Student: The target is a serine/threonine protein kinase from Mycobacterium, possibly just one domain of it: MVAVAACGGAAVLSSTANSAAAPSGKLMEMLPPGFSSANCVEKQASGPAVERVTCDQNSDTSGPSYALFLLYANSSDLASEFKTGPAAGGYKVSSTCPGGKGSPADWSEGSSQTAGQVECAVSSEGYPTVIWSDTSKLRVGVLEGKGQTIDSLFKWWSEKA

The starting design is a 68-residue minibinder: QANPFNSWLMSELVRQFRERVAEANGTFRELFERLLRENADALPFRDEDQFDAFRRFFRDEYFEVRAQ

Backbone model:
């Protein structure tokens, strides 16, 4: 009877929004290539995430075998959840990514402007994992590569996400 | 009704369960009970109401129950 309710307790009161609302679809419209309504499902999110989408195997069979996407209302929630969410999901964040890169590390879309952070991890099942934030989209993404190496998954992320 | 459980945790538990069911490693009940034992530190229910709520949200997400 150990009270680890804080770990399972998204501190969202269910006061007035007491039924499944129609999804806004905003997150579904901003998924990386190979993820769409064909292999992804909008789920009921709980705080602080405002939308949650889970995906099966990417349409590229050499791509991620699973993905999780979370949308946040603001950059503060995004930053906080990027920092603390992986542990809550059972991910073990590594200190490096392939190529001797740090984890987490800043990423950008070919400009000097930082777009967010990316980190490498291992899932609770032992699968290679890439987790990143995208500040302009207010989104966290999680990619798992069952049967892959972290090298191949990180390459896919860098080229396609 | 809003799901009071952590989005990261719920996502992970349901995904793990789907994979175990697909591998045919046991009955639905056996696999669910194993999942709970393996994640007891993250799921310390204070009472049966909290446990029943978890079962309900987990079942709804697993079977993809929708309002429409």
């Amino acid at each position: 009877m150990v009270a680890v309710a804080a770990c399972g307790g998204a501190a969202v009161l269910s006061s007035t929004a007491n039924s499944a609302a129609a999804p806004s679809g905003k997150l579904m419209e901003m998924l990386p290539p190979g993820f769409s309504s064909a292999n992804c499902v909008e789920k009921q999110a709980s705080g602080p995430a405002v939308e949650r989408v889970t995906c099966d195997q990417n349409s590229d069979t050499s791509g991620p075998s699973y993905a999780l996407f979370l949308l946040y209302a603001n950059s503060s929630d995004l930053a906080s959840e990027f920092k603390t969410g992986p542990a809550a999901g059972g991910y073990k964040v590594s200190s490096t990514c392939p190529g001797g890169k740090g984890s987490p590390a800043d990423w950008s879309e070919g400009s000097s402007q930082t777009a967010g952070q990316v980190e490498c991890a291992v899932s609770s099942e032992g699968y290679p994992t890439v987790i990143w934030s995208d500040t302009s989209k207010l989104r966290v993404g999680v990619l798992e590569g069952k049967g892959q190496t972290i090298d191949s998954l990180f390459k896919w992320w860098s080229e396609k996400a | 009704q809003a799901n009071p459980f952590n989005s990261w945790l719920m996502s992970e538990l349901v995904r793990q369960f789907r994979e175990r069911v697909a591998e045919a490693n046991g009955t639905f009940r056996e696999l669910f009970e194993r999942l709970l034992r393996e994640n007891a530190d993250a799921l310390p229910f204070r009472d049966e109401d909290q446990f029943d709520a978890f079962r309900r949200f987990f079942r709804d997400e697993y079977f993809e129950v929708r309002a429409q």

What does the site look like?

Tutor: The target's strands present hydrophobic and aromatic residues, including Tyr66, Leu68, Leu70, Tyr72, Val140 and Val142, along with charged Arg52 and Glu144. Around them lie helical residues between Glu81 and Gly89, and loops carrying Lys43 through Gly47, Tyr91, Ser124 and Glu125. Every structure and binding outcome here is computed, not measured. The starting design, our first lead, has no reliable placement on the target.

Student: What does Trp8Tyr do in the binder's first helix?

Tutor: It gives a poorer predicted binder. Tyrosine offers a smaller aromatic surface, but neither version docks convincingly, so contacts cannot explain the decline. Trp8 stays.

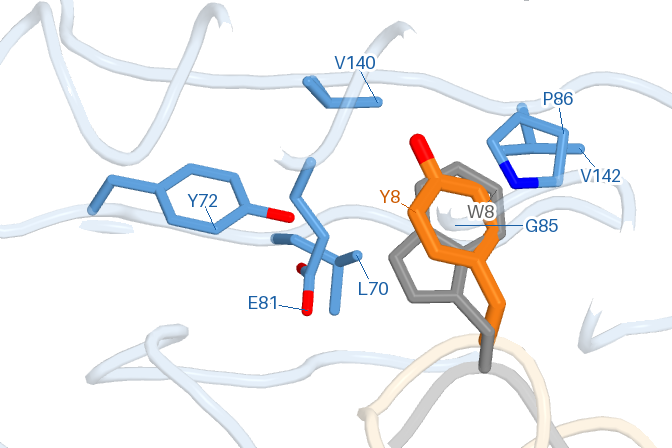
Trp8Tyr, with the old side chain gray, the new one orange and target residues blue, including Leu70, Tyr72 and Glu81. Only one of the repeated predictions is pictured each time, with dashes for its possible hydrogen bonds; only those that persist from model to model count as bonds in the text.

Student: And Arg46Leu, in a binder loop?

Tutor: Predicted binding is about the same. Trading a positive charge for a hydrophobic side chain leaves the binding mode unresolved, and the replacement is not kept.

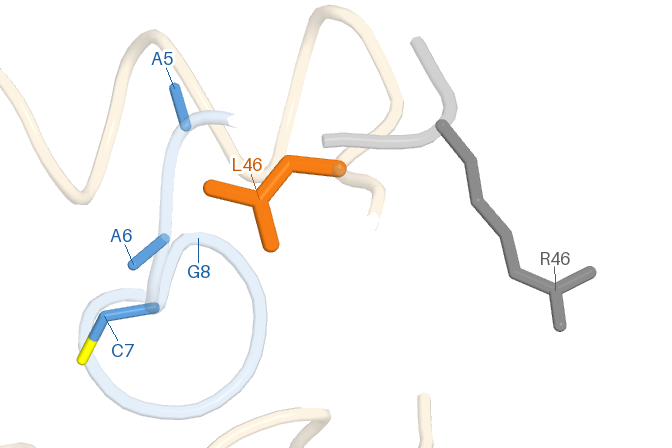
Arg46Leu with target Ala5, Ala6, Cys7 and Gly8, the old binder laid onto the new pose.

Student: What about Glu64Tyr, also in a loop?

Tutor: That is computed to be roughly neutral. With either the acid or the aromatic ring, the binder's placement remains uncertain. The starting design is still the current lead.

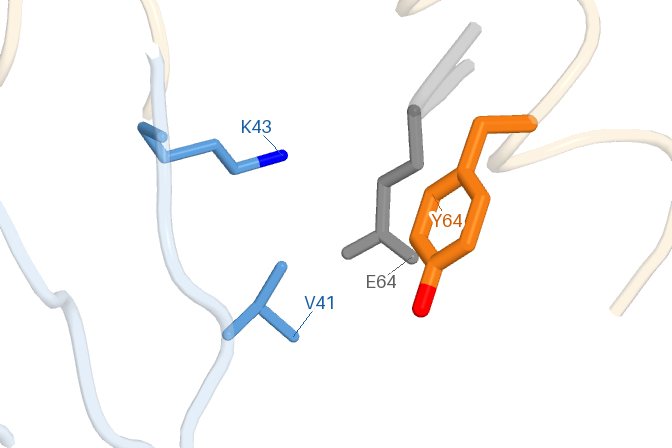
Glu64Tyr with target Val41 and Lys43.

Student: How does Ser11Thr fare in the first helix?

Tutor: This design is a far better predicted binder and becomes the current lead. It has a well-defined pose, in which Thr11 hydrogen-bonds to target Arg52 and rests against target Leu68. Threonine keeps serine's hydroxyl and adds a methyl group, which plausibly suits a spot where a charged residue adjoins a hydrophobic one.

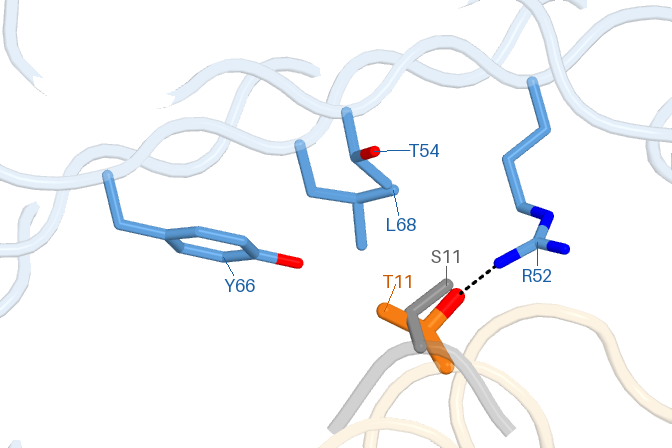
Ser11Thr with target Arg52, Thr54, Tyr66 and Leu68.

Student: What happens with Phe5Leu, in the loop before that helix?

Tutor: The design is expected to be a weaker binder, so Phe5 stays. Either residue hydrogen-bonds through its backbone to target Ser46. The pose shifts and binder Glu61 gains a salt bridge to target Lys43, so the contacts offer no clear reason for the loss. The ring may help position the loop.

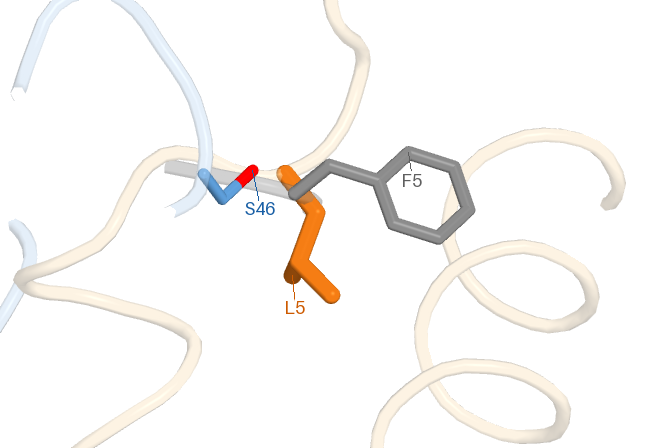
Phe5Leu with target Ser46.

Student: And Asn6Ser, next door?

Tutor: It is computed to be favorable, making Asn6Ser+Ser11Thr the current lead. Asn6 hydrogen-bonds to target Glu81, whereas Ser6 only grazes target Ser46, Gly47, Glu81 and Ala88. However, the binder resettles: its Asn3 meets target Ser46 and forms a backbone-to-backbone hydrogen bond with target Gly47, while its Glu61 gains a salt bridge to target Arg52. The smaller side chain may allow a fit that is worth more than the lost bond.

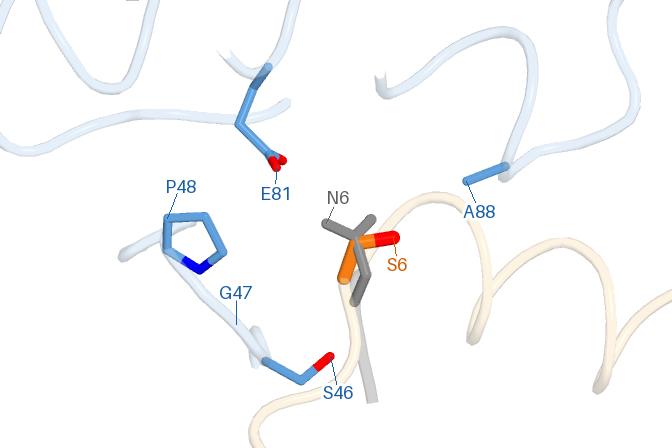
Asn6Ser with target Ser46, Gly47, Glu81 and Ala88.

Student: What does Arg15Phe do in the first helix?

Tutor: It makes a poorer predicted binder than the current lead. Arg15 lies against target Tyr66 and forms a salt bridge with target Glu144. Phenylalanine cannot pair with that charge, and in a shifted pose it contacts target Glu125, an unlikely partner for a nonpolar ring.

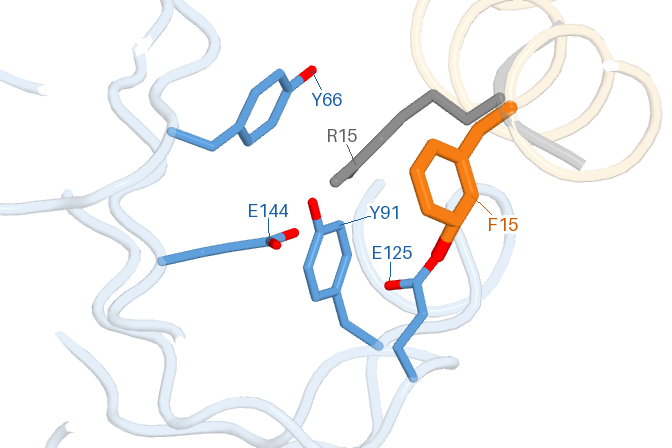
Arg15Phe with target Tyr66, Tyr91, Glu125 and Glu144.

Student: How about Arg15Met?

Tutor: This is expected to be a much weaker binder, and it has no dependable pose. Methionine is long and flexible like arginine but uncharged, which suggests that the reach to target Tyr66 is not enough without a charge for target Glu144.

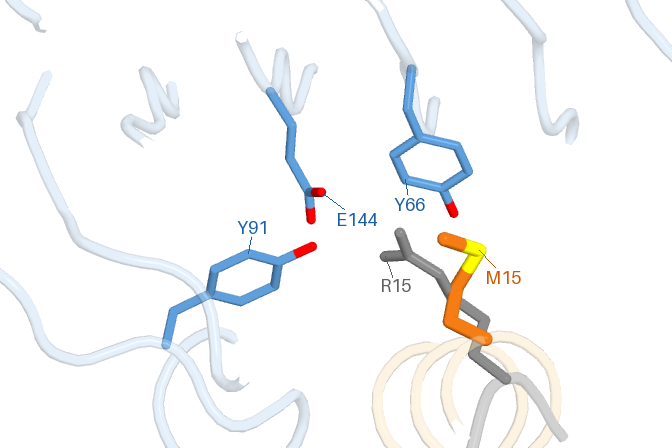
Arg15Met with target Tyr66, Tyr91 and Glu144.

Student: What comes of Trp8His?

Tutor: It is computed to be strongly unfavorable. In the current lead, Trp8 nestles among target Leu70, Gly85, Pro86, Ala88, Tyr91, Val140 and Val142, and hydrogen-bonds to target Tyr72 and Glu81. With histidine, the placement becomes uncertain. Its ring can hydrogen-bond too, but is probably too small and polar for this pocket.

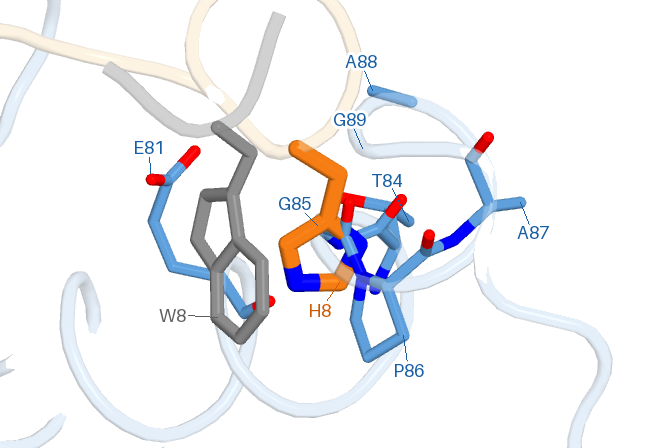
Trp8His laid onto the earlier design's pose, with target residues including Glu81, Gly85, Pro86 and Ala88.

Student: And Arg15Ser?

Tutor: The result is a far poorer predicted binder, with no settled binding mode. Short, neutral serine is unlikely to reproduce either arginine's contact with target Tyr66 or its salt bridge to target Glu144. Arg15 stays.

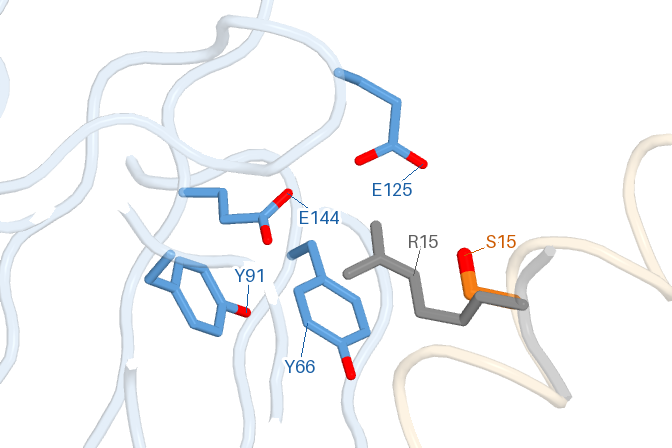
Arg15Ser with target Tyr66, Tyr91, Glu125 and Glu144.

Student: What about Trp8Gln?

Tutor: A much weaker binder is expected, and the defined pose disappears. Glutamine has hydrogen-bonding groups but no broad ring to cover target Leu70, Val140 and Val142. Together with histidine, and tyrosine in the starting design, this suggests that the position needs tryptophan's large, flat surface.

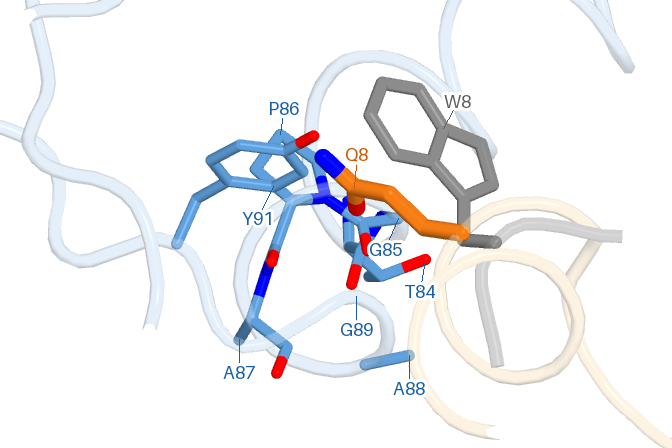
Trp8Gln laid onto the earlier design's pose, with target residues including Gly85, Pro86, Ala88 and Tyr91.

Student: How does Thr11Leu compare with the current lead?

Tutor: It is a far poorer predicted binder and no longer docks convincingly. Leucine could in principle contact target Leu68, but it is bulkier and has no hydroxyl for target Arg52. Since serine also falls well short, threonine's combination of hydroxyl and methyl seems to matter. Thr11 is retained.

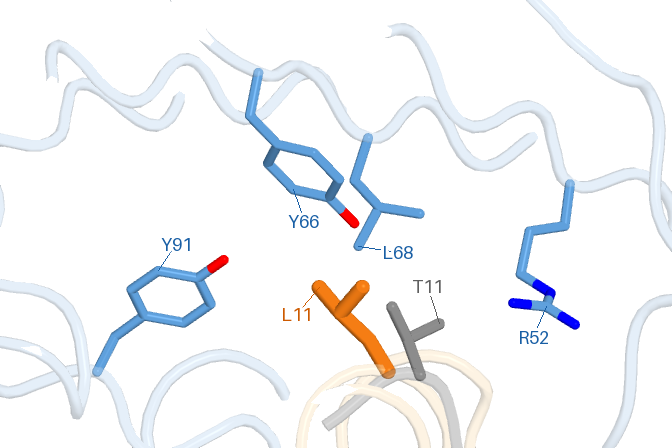
Thr11Leu laid onto the earlier design's pose, with target Arg52, Tyr66, Leu68 and Tyr91.

Student: What does Asn3Arg do in the binder's opening loop?

Tutor: That replacement is computed to be unfavorable and is dropped. Asn3 sits against target Ser46 and shares a backbone hydrogen bond with target Gly47. The pose moves with Arg3, which merely brushes target Pro48. Even a backbone bond can depend on the side chain, perhaps through its effect on loop shape.

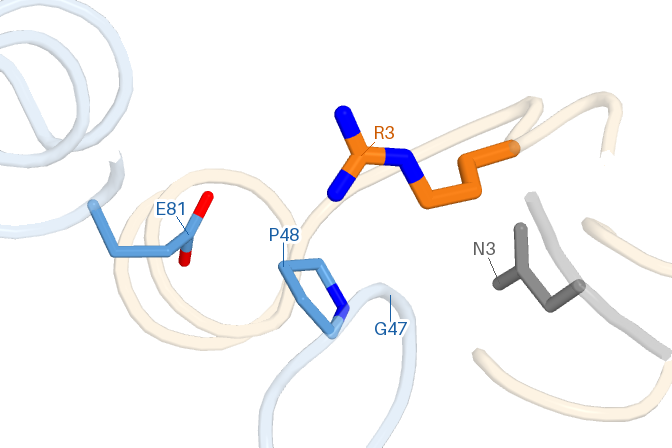
Asn3Arg with target Gly47, Pro48 and Glu81, the old binder laid onto the new pose.

Student: And Ala2Ile, in the same loop?

Tutor: This design is expected to be a stronger binder, so Ala2Ile+Asn6Ser+Ser11Thr becomes the current lead. Neither alanine nor isoleucine makes lasting contact with the target, so direct contacts do not explain the gain. The pose does shift, and the branched side chain might restrict the loop's conformations.

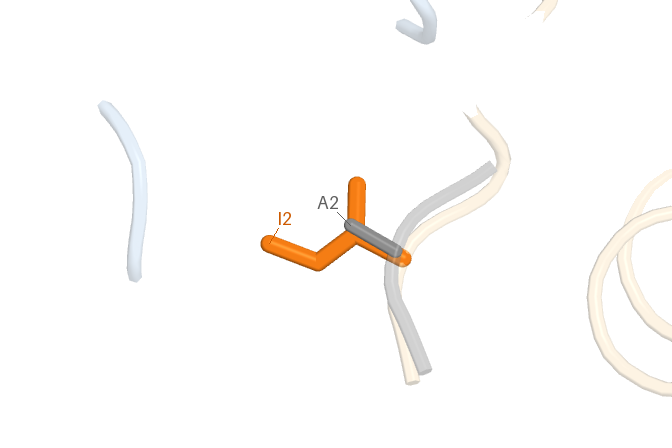
Ala2Ile, with no target residue close enough to be drawn.

Student: What about Gln1Arg, at the start of the chain?

Tutor: It yields a poorer predicted binder. Gln1 has no persistent partner, and Arg1 only skims target Gly47. Binder Thr11 regains a contact with target Leu68 that the current lead lacks, but Phe57, in the binder's third helix, loses its hold on target Gln44, Ala45 and Ser46. That loss may outweigh the gain. Gln1 stays.

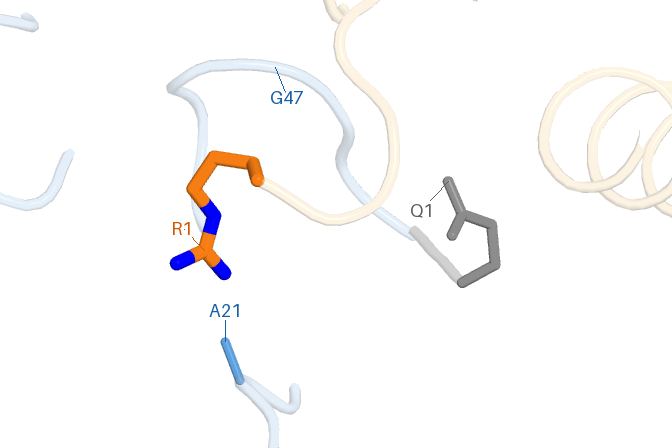
Gln1Arg with target Ala21 and Gly47, the old binder laid onto the new pose.

Student: How does Glu12Arg fare in the first helix?

Tutor: The charge reversal is computed to be unfavorable and is not kept. Both residues touch target Gly89, but glutamate's hydrogen bond to target Ser124 gives way to one with the backbone of target Ala88. Again binder Thr11 gains target Leu68 while binder Phe57 loses target Gln44 through Ser46, so the cost could be local, distant or both.

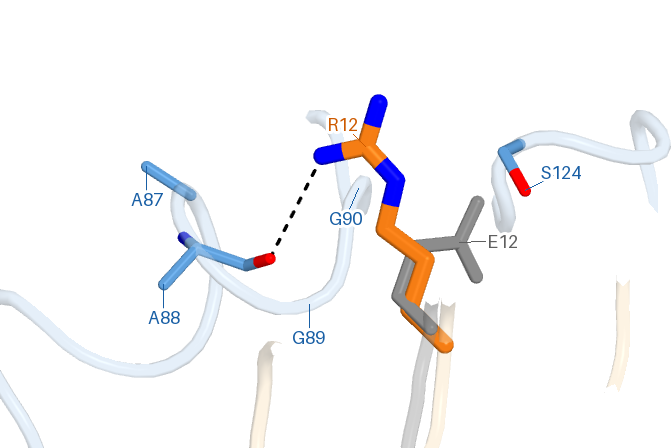
Glu12Arg with target residues including Ala88, Gly89 and Ser124.

Student: And Met10Trp, in that helix too?

Tutor: It is expected to be a far weaker binder. Met10 makes only glancing contact with target Ser46, as Trp10 does with target Arg52. Although binder Thr11 picks up target Leu68, backbone hydrogen bonds vanish between binder Asn3 and Phe5 and target Gly47, and between binder Ser7 and target Ser46. The bulky ring probably disturbs that pairing while adding little itself.

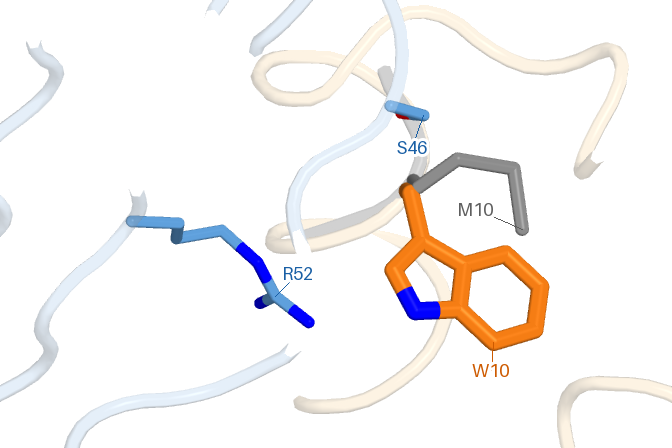
Met10Trp with target Ser46 and Arg52.

Student: Which design is best overall?

Tutor: Ala2Ile+Asn6Ser+Ser11Thr, a far better predicted binder than the start, with a confidently modelled interface. Its sequence is: QINPFSSWLMTELVRQFRERVAEANGTFRELFERLLRENADALPFRDEDQFDAFRRFFRDEYFEVRAQ

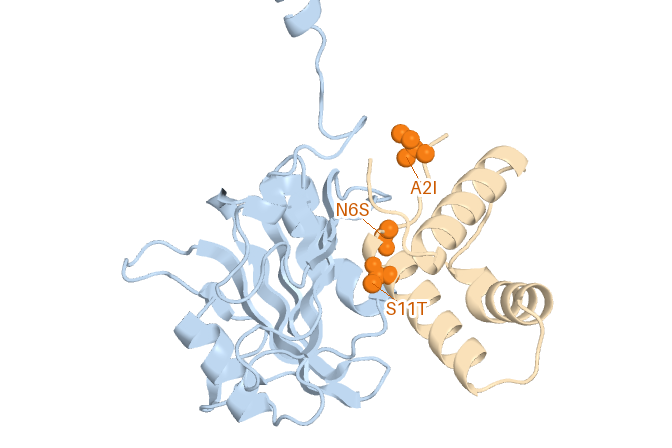
The whole final complex, with the target pale blue, the binder pale orange and the side chains of Ile2, Ser6 and Thr11 as orange spheres.

Student: So what does this target want from a binder?

Tutor: The predictions favor a first helix with tryptophan at position 8, filling the pocket around target Leu70, Val140 and Val142, and a compact threonine at 11, bonding to target Arg52. They prefer glutamate to arginine at 12, beside target Ser124, and a long, positive arginine at 15 for target Tyr66 and Glu144.

They also favor backbone pairing of binder Asn3, Phe5 and Ser7 with target Ser46 and Gly47, apparently helped indirectly by a small Ser6 and a branched Ile2. From the third helix, Phe57 covers target Gln44 through Ser46, and Glu61 forms salt bridges with target Lys43 and Arg52, though no replacement tests either position directly.

They argue against smaller residues at 8, serine or leucine at 11, an uncharged residue at 15, tryptophan's bulk at 10, leucine at 5, and arginine at 1 or 3.